# Antibody mutations at the interface with UPF0225 protein D779_2394

The target is UPF0225 protein D779_2394 from Pseudomonadota: MPEPCPCGSGRPYPECCQPHIEGAARPRTAEELMRSRYTAYATHAIAYLSHSWHPDTRPSDLTPDRDLKWIGLKILSTEAGGPDDETGWVAFVARYKIGGRAHRLRERSRFVRHEGRWVYLDGEIEERHR

The starting antibody Fv, with heavy (HC) and light (LC) chains each numbered sequentially: VH: QVQLVQSGAEVKKPGASVKVSCKAFGYTFTSGAMHWVRQAPGQGLEWVGWIIFKSNITRYAQKFQGRVTMTRDTSISTAYMELSRLRSDDTAVYYCARRYNDDDVYSWSWGQGTMVTVSS VL: DIQMTQSPSSVSASVGDRVTIACQASQYIFSALNWYQQRPGKAPQLLIYKASTLQSGVPSRFSGSGSGTDFTLTINSLQPEDFATYYCQQDFSPRLTFGGGTKLEIK

Structure prediction before any mutation:
């Protein structure tokens, strides 16, 4: 049986994020890009993270820590970011563990077109209690 | 090798506006981003916002949203930051800083700073 | 925003001493961390990027270490010109944030 996609879409990995990460198909929406980028973090696909990042906002380093484990993604909302849009926003919560301690990242991410493809531009980290 | 030269010091009254320029030498504005960072006297560094040269996309720190506008003129390799409705706590040195990160090349270049004094 | 907590806020030391400065990020930033030196009246100058890579022209007595959330700047055998303020800065998010600074003073 194919494994479920790490992004939590409920679809098998080969039918969800794997084609994007392997370069077989581009994400058509900002949400698809967001899910594929989360999966790239979870599978240590650093080249995909760099390629799907706007060059002017890309971090100076993305070398993964082997002790960091991504444990879940929940998409909260989207604004624009459809196949014909130039900009899109995706709000999400991602959870990860370092040294057995769980952490949450809540962000509203902005995605834009760069040379025809969706890329991550920047985001606002949102604090949420409980 | 990028050199950034900023406009001279400004003294303003509360409620006025200031526009600081940052001219780049040894580089045309075809890639990279310009950040603006300020430092109040005796204080740390505080990010104001950035502009991406090629796409003209901006992002501002929330405390400046609605009061700051960042622009650039690629024909003269100059970036601008305009801050309106000035208050005394806007007194600071304002720096432009160019970030470049492409493949194996990573660099930051800082302007010399522009002192903006806001006094009643 | 990613908060950067820098400690100590000041250090008194003598020429020849070894000094360490700590910086902690509020979330995981890989090794996307810069260290700056700022002398009074001057713009910040980049010392170290990617947590441990020395900027060209910076003396080898400066070194950086750490990844993830915890980072350290070390200055071996302090020289008179090293008495300045030091800032860490995360470079993971383009919404830049800086540590509060560490003022290094001569004893």
């Amino acid at each position: 049986m194919p494994e479920p996609c790490p992004c939590g879409s409920g679809r098998p990995y080969p039918e969800c994020c794997q084609p994007h990460i392997e370069g077989a198909a581009r994400p058509r929406t900002a949400e698809e890009l967001m899910r594929s980028r989360y999966t790239a973090y979870a599978t240590h696909a650093i080249a995909y993270l760099s390629h799907s990042w706007h060059p002017d906002t890309r971090p100076s380093d993305l070398t993964p820590d082997r002790d960091l484990k991504w444990i879940g993604l929940k998409i909260l909302s989207t604004e624009a970011g459809g196949p014909d849009d130039e900009t899109g926003w995706v709000a999400f919560v991602a959870r990860y563990k370092i040294g057995g301690r769980a952490h949450r990242l809540r962000e509203r991410s902005r995605f834009v077109r760069h040379e025809g493809r969706w890329v991550y531009l920047d985001g606002e980290i949102e604090e949420r209690h409980r | 090798q990028v050199q950034l030269v900023q406009s001279g010091a400004e003294v303003k009254k509360p409620g006025a506006s200031v526009k600081v320029s940052c001219k780049a030498f040894g580089y045309t504005f075809t890639s990279g981003a310009m950040h603006w960072v300020r430092q109040a006297p005796g204080q740390g560094l505080e990010w104001v916002g950035w502009i991406i040269f090629k796409s003209n996309i901006t992002r501002y720190a929330q405390k400046f949203q609605g009061r700051v506008t960042m622009t650039r003129d690629t024909s003269i390799s100059t970036a601008y930051m305009e801050l309106s409705r000035l208050r005394s706590d806007d007194t600071a040195v304002y720096y432009c800083a160019r970030r470049y990160n492409d493949d194996d090349v990573y660099s930051w270049s800082w302007g010399q700073g522009t002192m903006v004094t806001v006094s009643s | 925003d990613i908060q950067m907590t820098q400690s100590p806020s000041s250090v008194s030391a003598s020429v020849g001493d070894r000094v360490t400065i700590a910086c902690q990020a509020s979330q995981y930033i890989f090794s996307a961390l810069n260290w700056y030196q700022q002398r009074p009246g001057k713009a910040p100058q980049l010392l170290i990027y990617k947590a441990s890579t020395l900027q060209s022209g910076v003396p080898s007595r400066f070194s950086g270490s750490g990844s993830g959330t915890d980072f350290t700047l070390t200055i071996n055998s302090l020289q008179p010109e090293d008495f300045a303020t030091y800032y860490c800065q995360q470079d993971f998010s383009p919404r830049l944030t800086f540590g509060g600074g560490t003022k290094l003073e001569i004893k």

All structures and outcomes here come from computational prediction, not measurement.

## Around the target's Asp56–Asp65 loop

Q: What do HC G32Y in CDR-H1, HC R99M in CDR-H3 and LC A32S in CDR-L1 do together?

A: The modelled interface deteriorates sharply. Originally, HC Gly32 hydrogen-bonds through its backbone to target Asp56, HC Arg99 bonds to the target's Arg58 backbone, and LC Ala32 grazes the same loop. The variant cannot be placed reliably, so the cause is unclear.

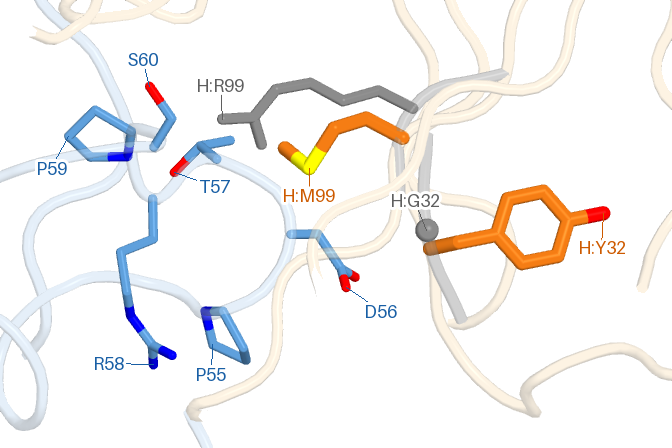
HC R99M and G32Y near target Asp56 and Arg58, with old side chains gray, new ones orange and target residues blue. Dashes in these pictures mark polar contacts in a single prediction; the description keeps to bonds found in a majority of the models.

Q: How does HC N101T in CDR-H3 fare alone?

A: Predicted affinity decreases. Asparagine hydrogen-bonds to the backbone of target Arg58 and Pro59, whereas threonine makes no lasting contact. Its shorter, branched side chain probably cannot reach.

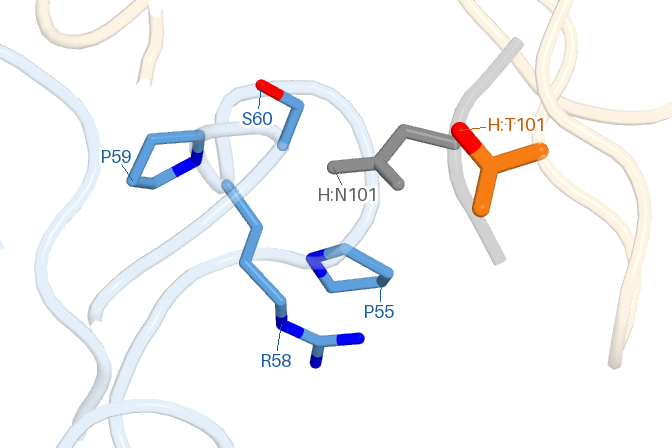
HC N101T beside target Arg58 and Pro59.

Q: What about HC W50L in CDR-H2 with LC Y28L and S31Y in CDR-L1?

A: This variant comes out behind in the prediction. HC Leu50 loses tryptophan's packing against target Thr57, Leu121 and Asp122. LC Leu28 keeps target Leu68 and Tyr96 but releases Asp65 and Ile98, and LC Tyr31 lacks serine's backbone bond to target Asp61. The lost aromatic surface may matter, though no mutation is isolated.

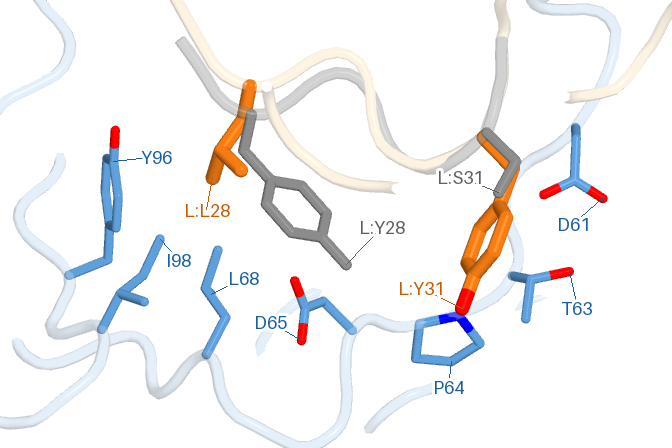
LC Y28L and S31Y with target Asp61, Asp65, Leu68 and Tyr96.

## The target's Leu121–Ile125 strand and the nearby loop

Q: What follows from LC R95K in CDR-L3?

A: Predicted affinity is essentially unchanged, and the starting design remains the incumbent. Arginine only brushes target Gly123 and Glu124, while lysine forms a salt bridge with Glu124. The cost of stripping water from the charges may offset their attraction.

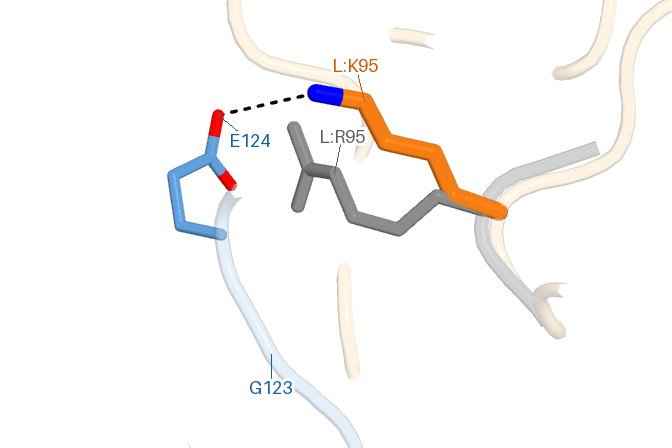
LC R95K beside target Gly123 and Glu124.

Q: What does HC A33L in CDR-H1 do?

A: The modelled interface improves, and this variant becomes the incumbent. Alanine scarcely reaches target Asp56, but leucine rests against it. The larger side chain plausibly fills spare room, outweighing lost contacts of HC Ile52 with target His54 and LC Pro94 with target Asp122.

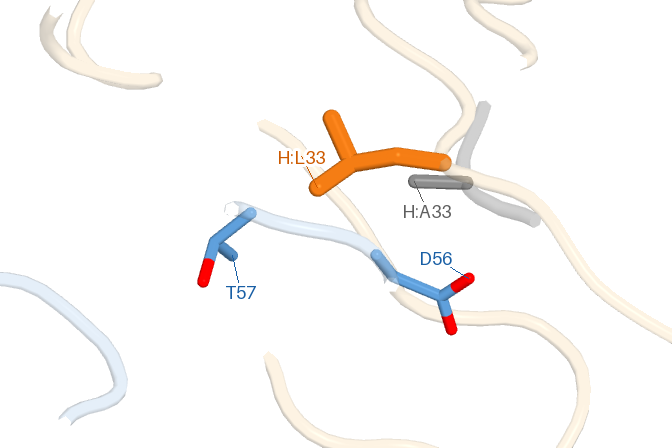
HC A33L beside target Asp56 and Thr57.

Q: How do HC R59K in CDR-H2, LC Y28H in CDR-L1 and LC P94H in CDR-L3 compare?

A: Predicted affinity is lower. HC Lys59 preserves the salt bridges to target Asp122 and Glu124, and LC His94 adds a bond to the target's Thr57 backbone. However, LC His28 loses tyrosine's hold on target Tyr96, and hydrogen bonds elsewhere to target Pro59 and Asp61 disappear. These losses may dominate.

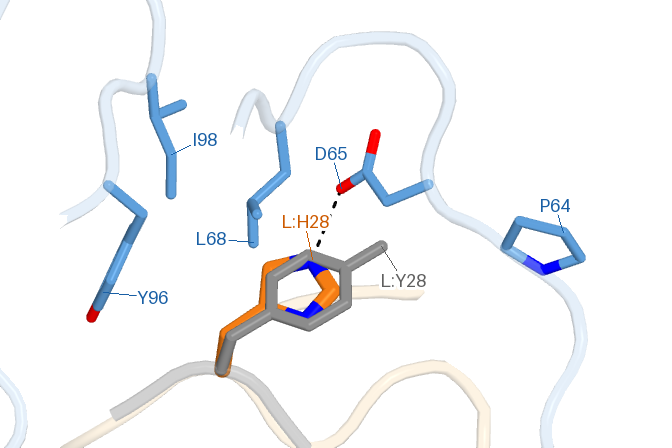
LC Y28H among target Asp65, Leu68, Tyr96 and Ile98.

Q: What is the effect of LC F92M in CDR-L3?

A: The prediction stays about level. Phenylalanine lies against target Trp53 and Pro59, and methionine against Pro59 and Leu62. One hydrophobic contact apparently substitutes for another. The incumbent keeps phenylalanine.

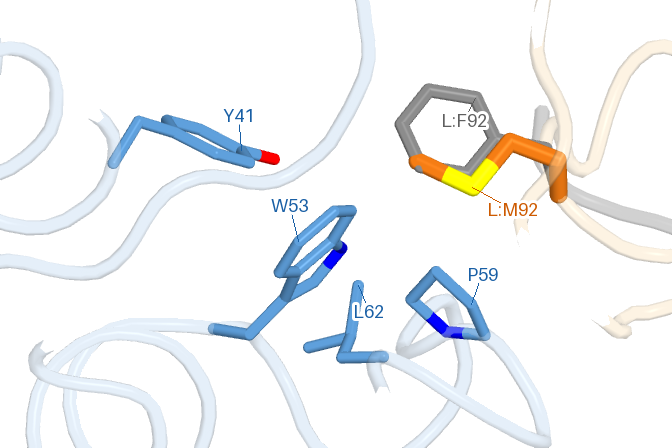
LC F92M near target Trp53, Pro59 and Leu62.

Q: What happens with HC L33H in CDR-H1 plus HC W50E and R59K in CDR-H2?

A: The variant falls far behind in the prediction, with no dependable binding arrangement. In the incumbent, HC Leu33 touches target Asp56, HC Trp50 covers target Leu121 and Asp122, and HC Arg59 pairs with target Asp122 and Glu124. Glutamate could be repelled by this acidic strand, but its share is unknown.

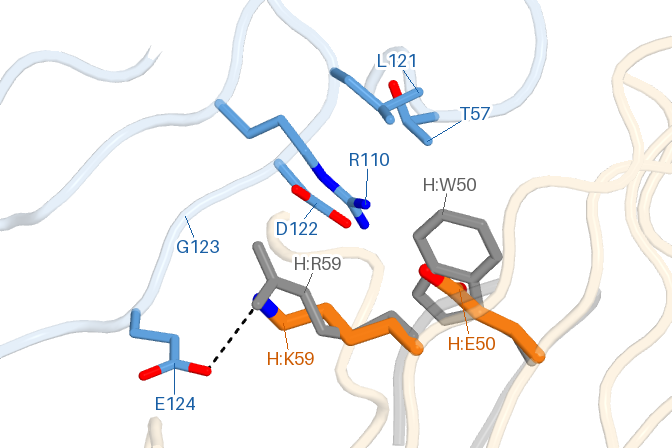
HC R59K and W50E near target Leu121, Asp122 and Glu124.

Q: How does CDR-L1 respond to LC Q27V, S31Y and A32K?

A: The combination is predicted to diminish binding. LC Val27 meets target Ile125 and LC Lys32 bonds to the target's Asp61 backbone, where their predecessors hardly touched. But LC Tyr31 loses serine's contact with target Asp61, and HC contacts with target Asp56, Arg58 and Leu121 are lost, suggesting that the antibody shifts.

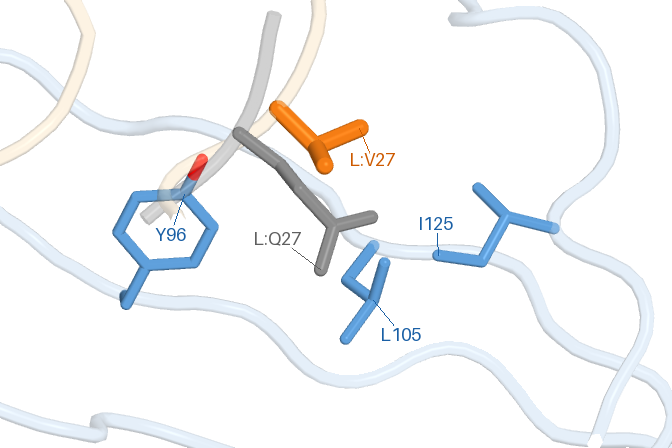
LC Q27V near target Tyr96, Leu105 and Ile125.

## Along target Asp56–Asp61

Q: What comes of HC Y106R in CDR-H3, LC K50Y in CDR-L2 and LC P94M in CDR-L3?

A: Predicted affinity decreases greatly. Each position keeps its contact with target Ser60 or Thr57, and LC Tyr50 adds hydrogen bonds to target Ser60 and Asp61. Meanwhile, HC Asn101 and LC Ser31 lose their bonds to this loop, which may cost more than the new ones provide.

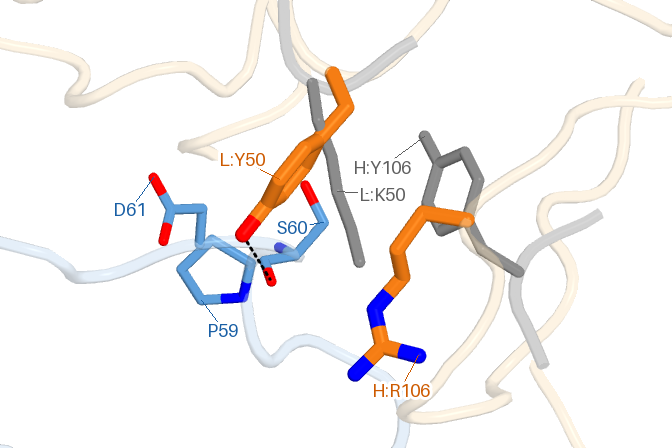
LC K50Y and HC Y106R beside target Pro59, Ser60 and Asp61.

Q: And HC I57V in CDR-H2 with HC R99Q and N101T in CDR-H3?

A: The modelled interface deteriorates severely. HC Val57 only skims target Leu121, which isoleucine reached, and both CDR-H3 positions lose their bonds to the target backbone at Arg58–Pro59. N101T is unfavorable alone in the starting design, and the other shortened side chains probably compound that loss.

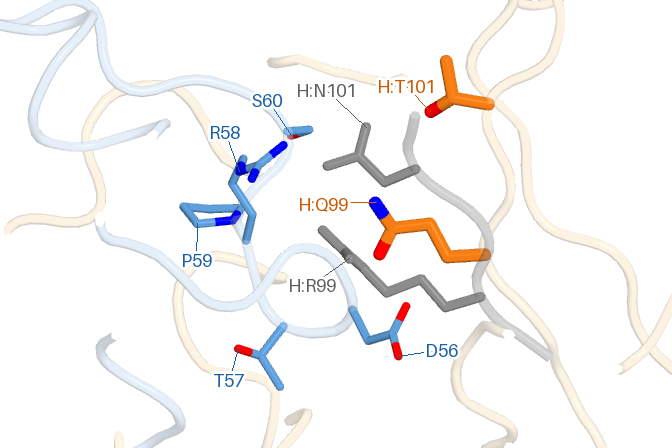
HC R99Q and N101T along target Asp56 to Ser60.

Q: Where does HC R99N land when combined with LC F92K and R95N in CDR-L3?

A: It comes out behind in the prediction. HC Asn99 loses the bond to target Arg58, and LC Lys92 largely gives up the packing against target Trp53 and Pro59. LC Asn95 trades contact with target Glu124 for a bond to the Gly123 backbone. A charge probably suits the Trp53 patch poorly, though the effects cannot be separated.

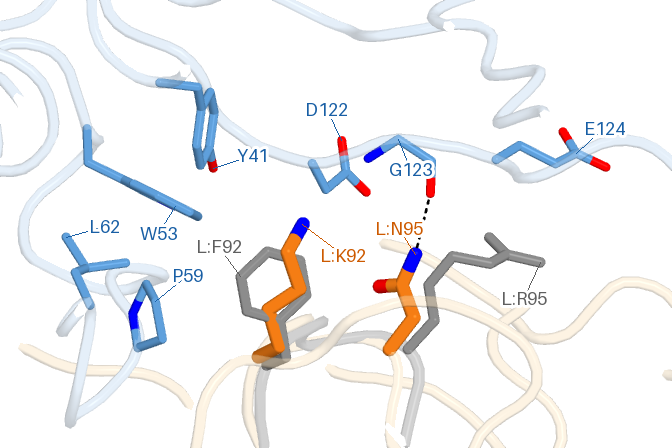
LC F92K and R95N with target Trp53, Pro59, Gly123 and Glu124.

Q: What results from HC G32Y and L33E in CDR-H1 with LC A32I in CDR-L1?

A: Predicted affinity is far lower, and no trustworthy complex emerges. The incumbent's HC Gly32 and Leu33 both engage target Asp56, while LC Ala32 grazes target Ser60 and Asp61. Repulsion between the new glutamate and target Asp56 is one possible cause.

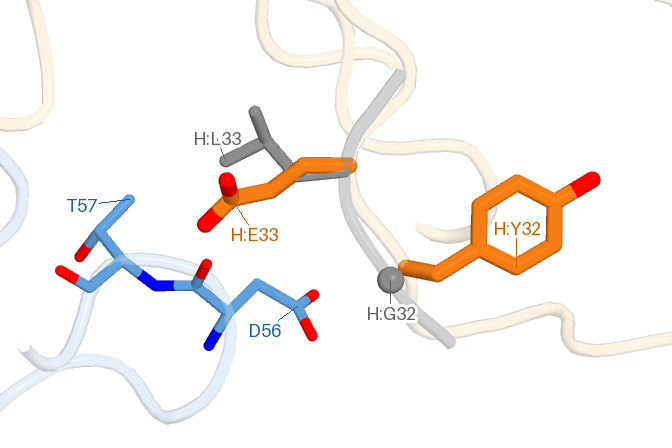
HC L33E and G32Y, overlaid on the incumbent's pose, near target Asp56 and Thr57.

Q: What results from HC S31D and G32Y in CDR-H1 with LC A32V in CDR-L1?

A: Predicted affinity increases, making this the incumbent. LC Val32 settles against target Pro59, a plausible hydrophobic match. LC Phe30 gains target Leu68 and LC Ser67 bonds to target Asp65, although LC Ser31 releases target Asp61.

The HC contacts do not explain the gain: Tyr32 loses glycine's bond to target Asp56, and Asp31 brings a like charge near it where serine made no contact. No single mutation can take the credit, but HC Tyr32 is evidently tolerated here.

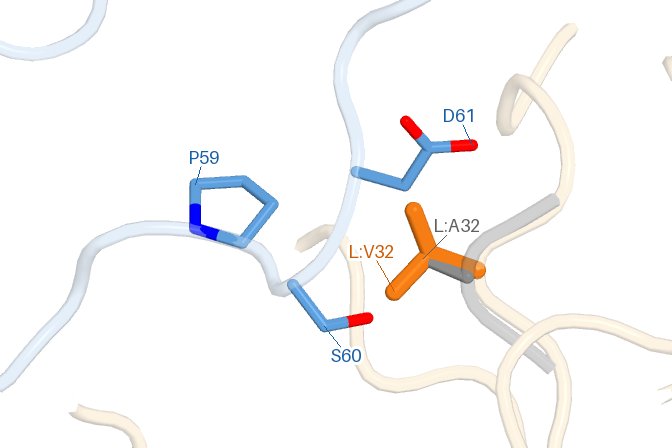
LC A32V beside target Pro59, Ser60 and Asp61.

## Packing around target Tyr41 and Thr57

Q: What does LC F30E in CDR-L1 do?

A: It is predicted to diminish binding. Phenylalanine nestles among target Tyr41, Leu62, Thr63, Pro64 and Leu68. Glutamate retains only Thr63, bonding to its backbone, and nearby LC Tyr28 loses its bonds to target Asp65 and contact with Leu68. This largely nonpolar patch appears to prefer a ring to a charge.

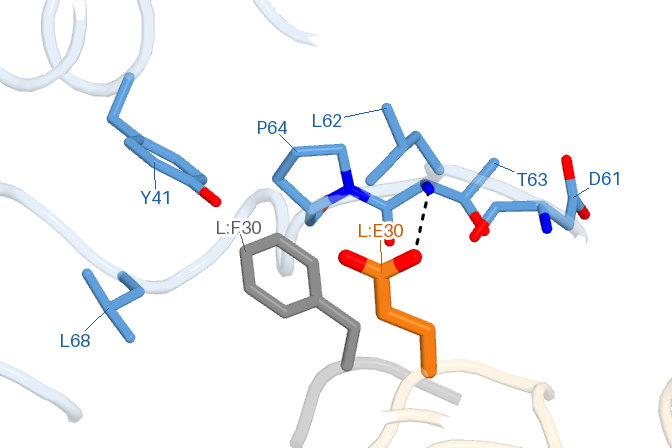
LC F30E among target Tyr41, Leu62, Thr63, Pro64 and Leu68.

Q: How does HC L33M in CDR-H1 compare?

A: Predicted affinity holds roughly steady, so leucine stays. Leucine now rests on target Thr57, and methionine reaches Asp56 as well, but HC Thr58 loses its backbone bond to target Arg110. Either nonpolar side chain seems to serve.

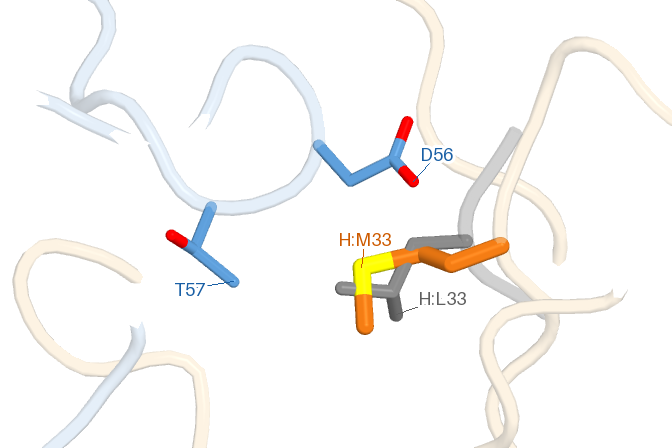
HC L33M beside target Asp56 and Thr57.

Q: What is the effect of LC P94Y in CDR-L3?

A: The modelled interface deteriorates sharply. Proline sits against target Thr57 and Asp122. Tyrosine leaves Thr57, lies along target Asp122 to Glu124 and bonds to the Gly123 backbone. These contacts do not explain so large a drop; proline's compact, rigid ring may help shape CDR-L3.

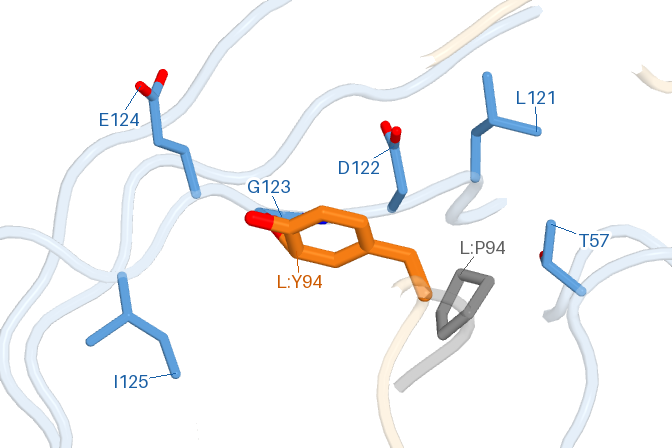
LC P94Y near target Thr57 and Asp122 to Glu124.

## The whole interface

The best design carries HC S31D, G32Y and A33L with LC A32V, and comes out far ahead of the start in the prediction.

Its sequence is: VH: QVQLVQSGAEVKKPGASVKVSCKAFGYTFTDYLMHWVRQAPGQGLEWVGWIIFKSNITRYAQKFQGRVTMTRDTSISTAYMELSRLRSDDTAVYYCARRYNDDDVYSWSWGQGTMVTVSS VL: DIQMTQSPSSVSASVGDRVTIACQASQYIFSVLNWYQQRPGKAPQLLIYKASTLQSGVPSRFSGSGSGTDFTLTINSLQPEDFATYYCQQDFSPRLTFGGGTKLEIK

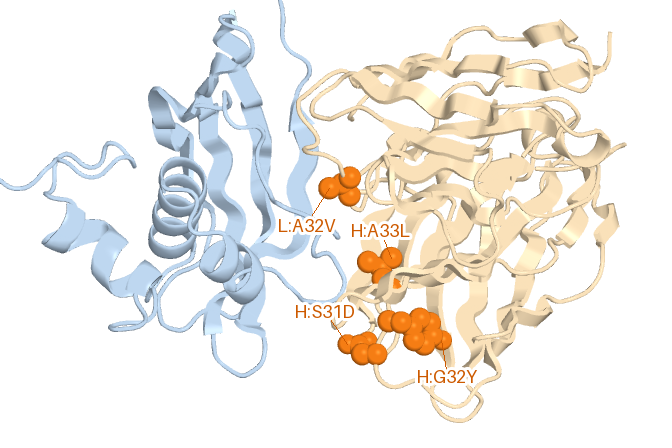
The final complex, with the target pale blue, the binder pale orange and side chains that differ from the start as orange spheres.

Along the target's Asp56–Asp61 loop, the predictions favor polar side chains that reach its backbone: HC Asn101 and, on evidence from combined mutations only, HC Arg99. Beside them, they favor nonpolar packing from leucine or methionine at HC 33, phenylalanine or methionine at LC 92, and possibly valine at LC 32.

On the target surface around Tyr41, Leu68 and Tyr96, they favor the aromatic LC Phe30 and probably LC Tyr28. At the target's Leu121–Glu124 strand, they favor keeping LC Pro94 and, less certainly, the broad ring of HC Trp50 and the positive charge of HC Arg59.

The predictions argue against glutamate at LC 30, tyrosine at LC 94 and threonine at HC 101, and more tentatively against acidic residues at HC 33 or 50. An added hydrogen bond or salt bridge does not by itself boost predicted binding, especially when existing contacts give way.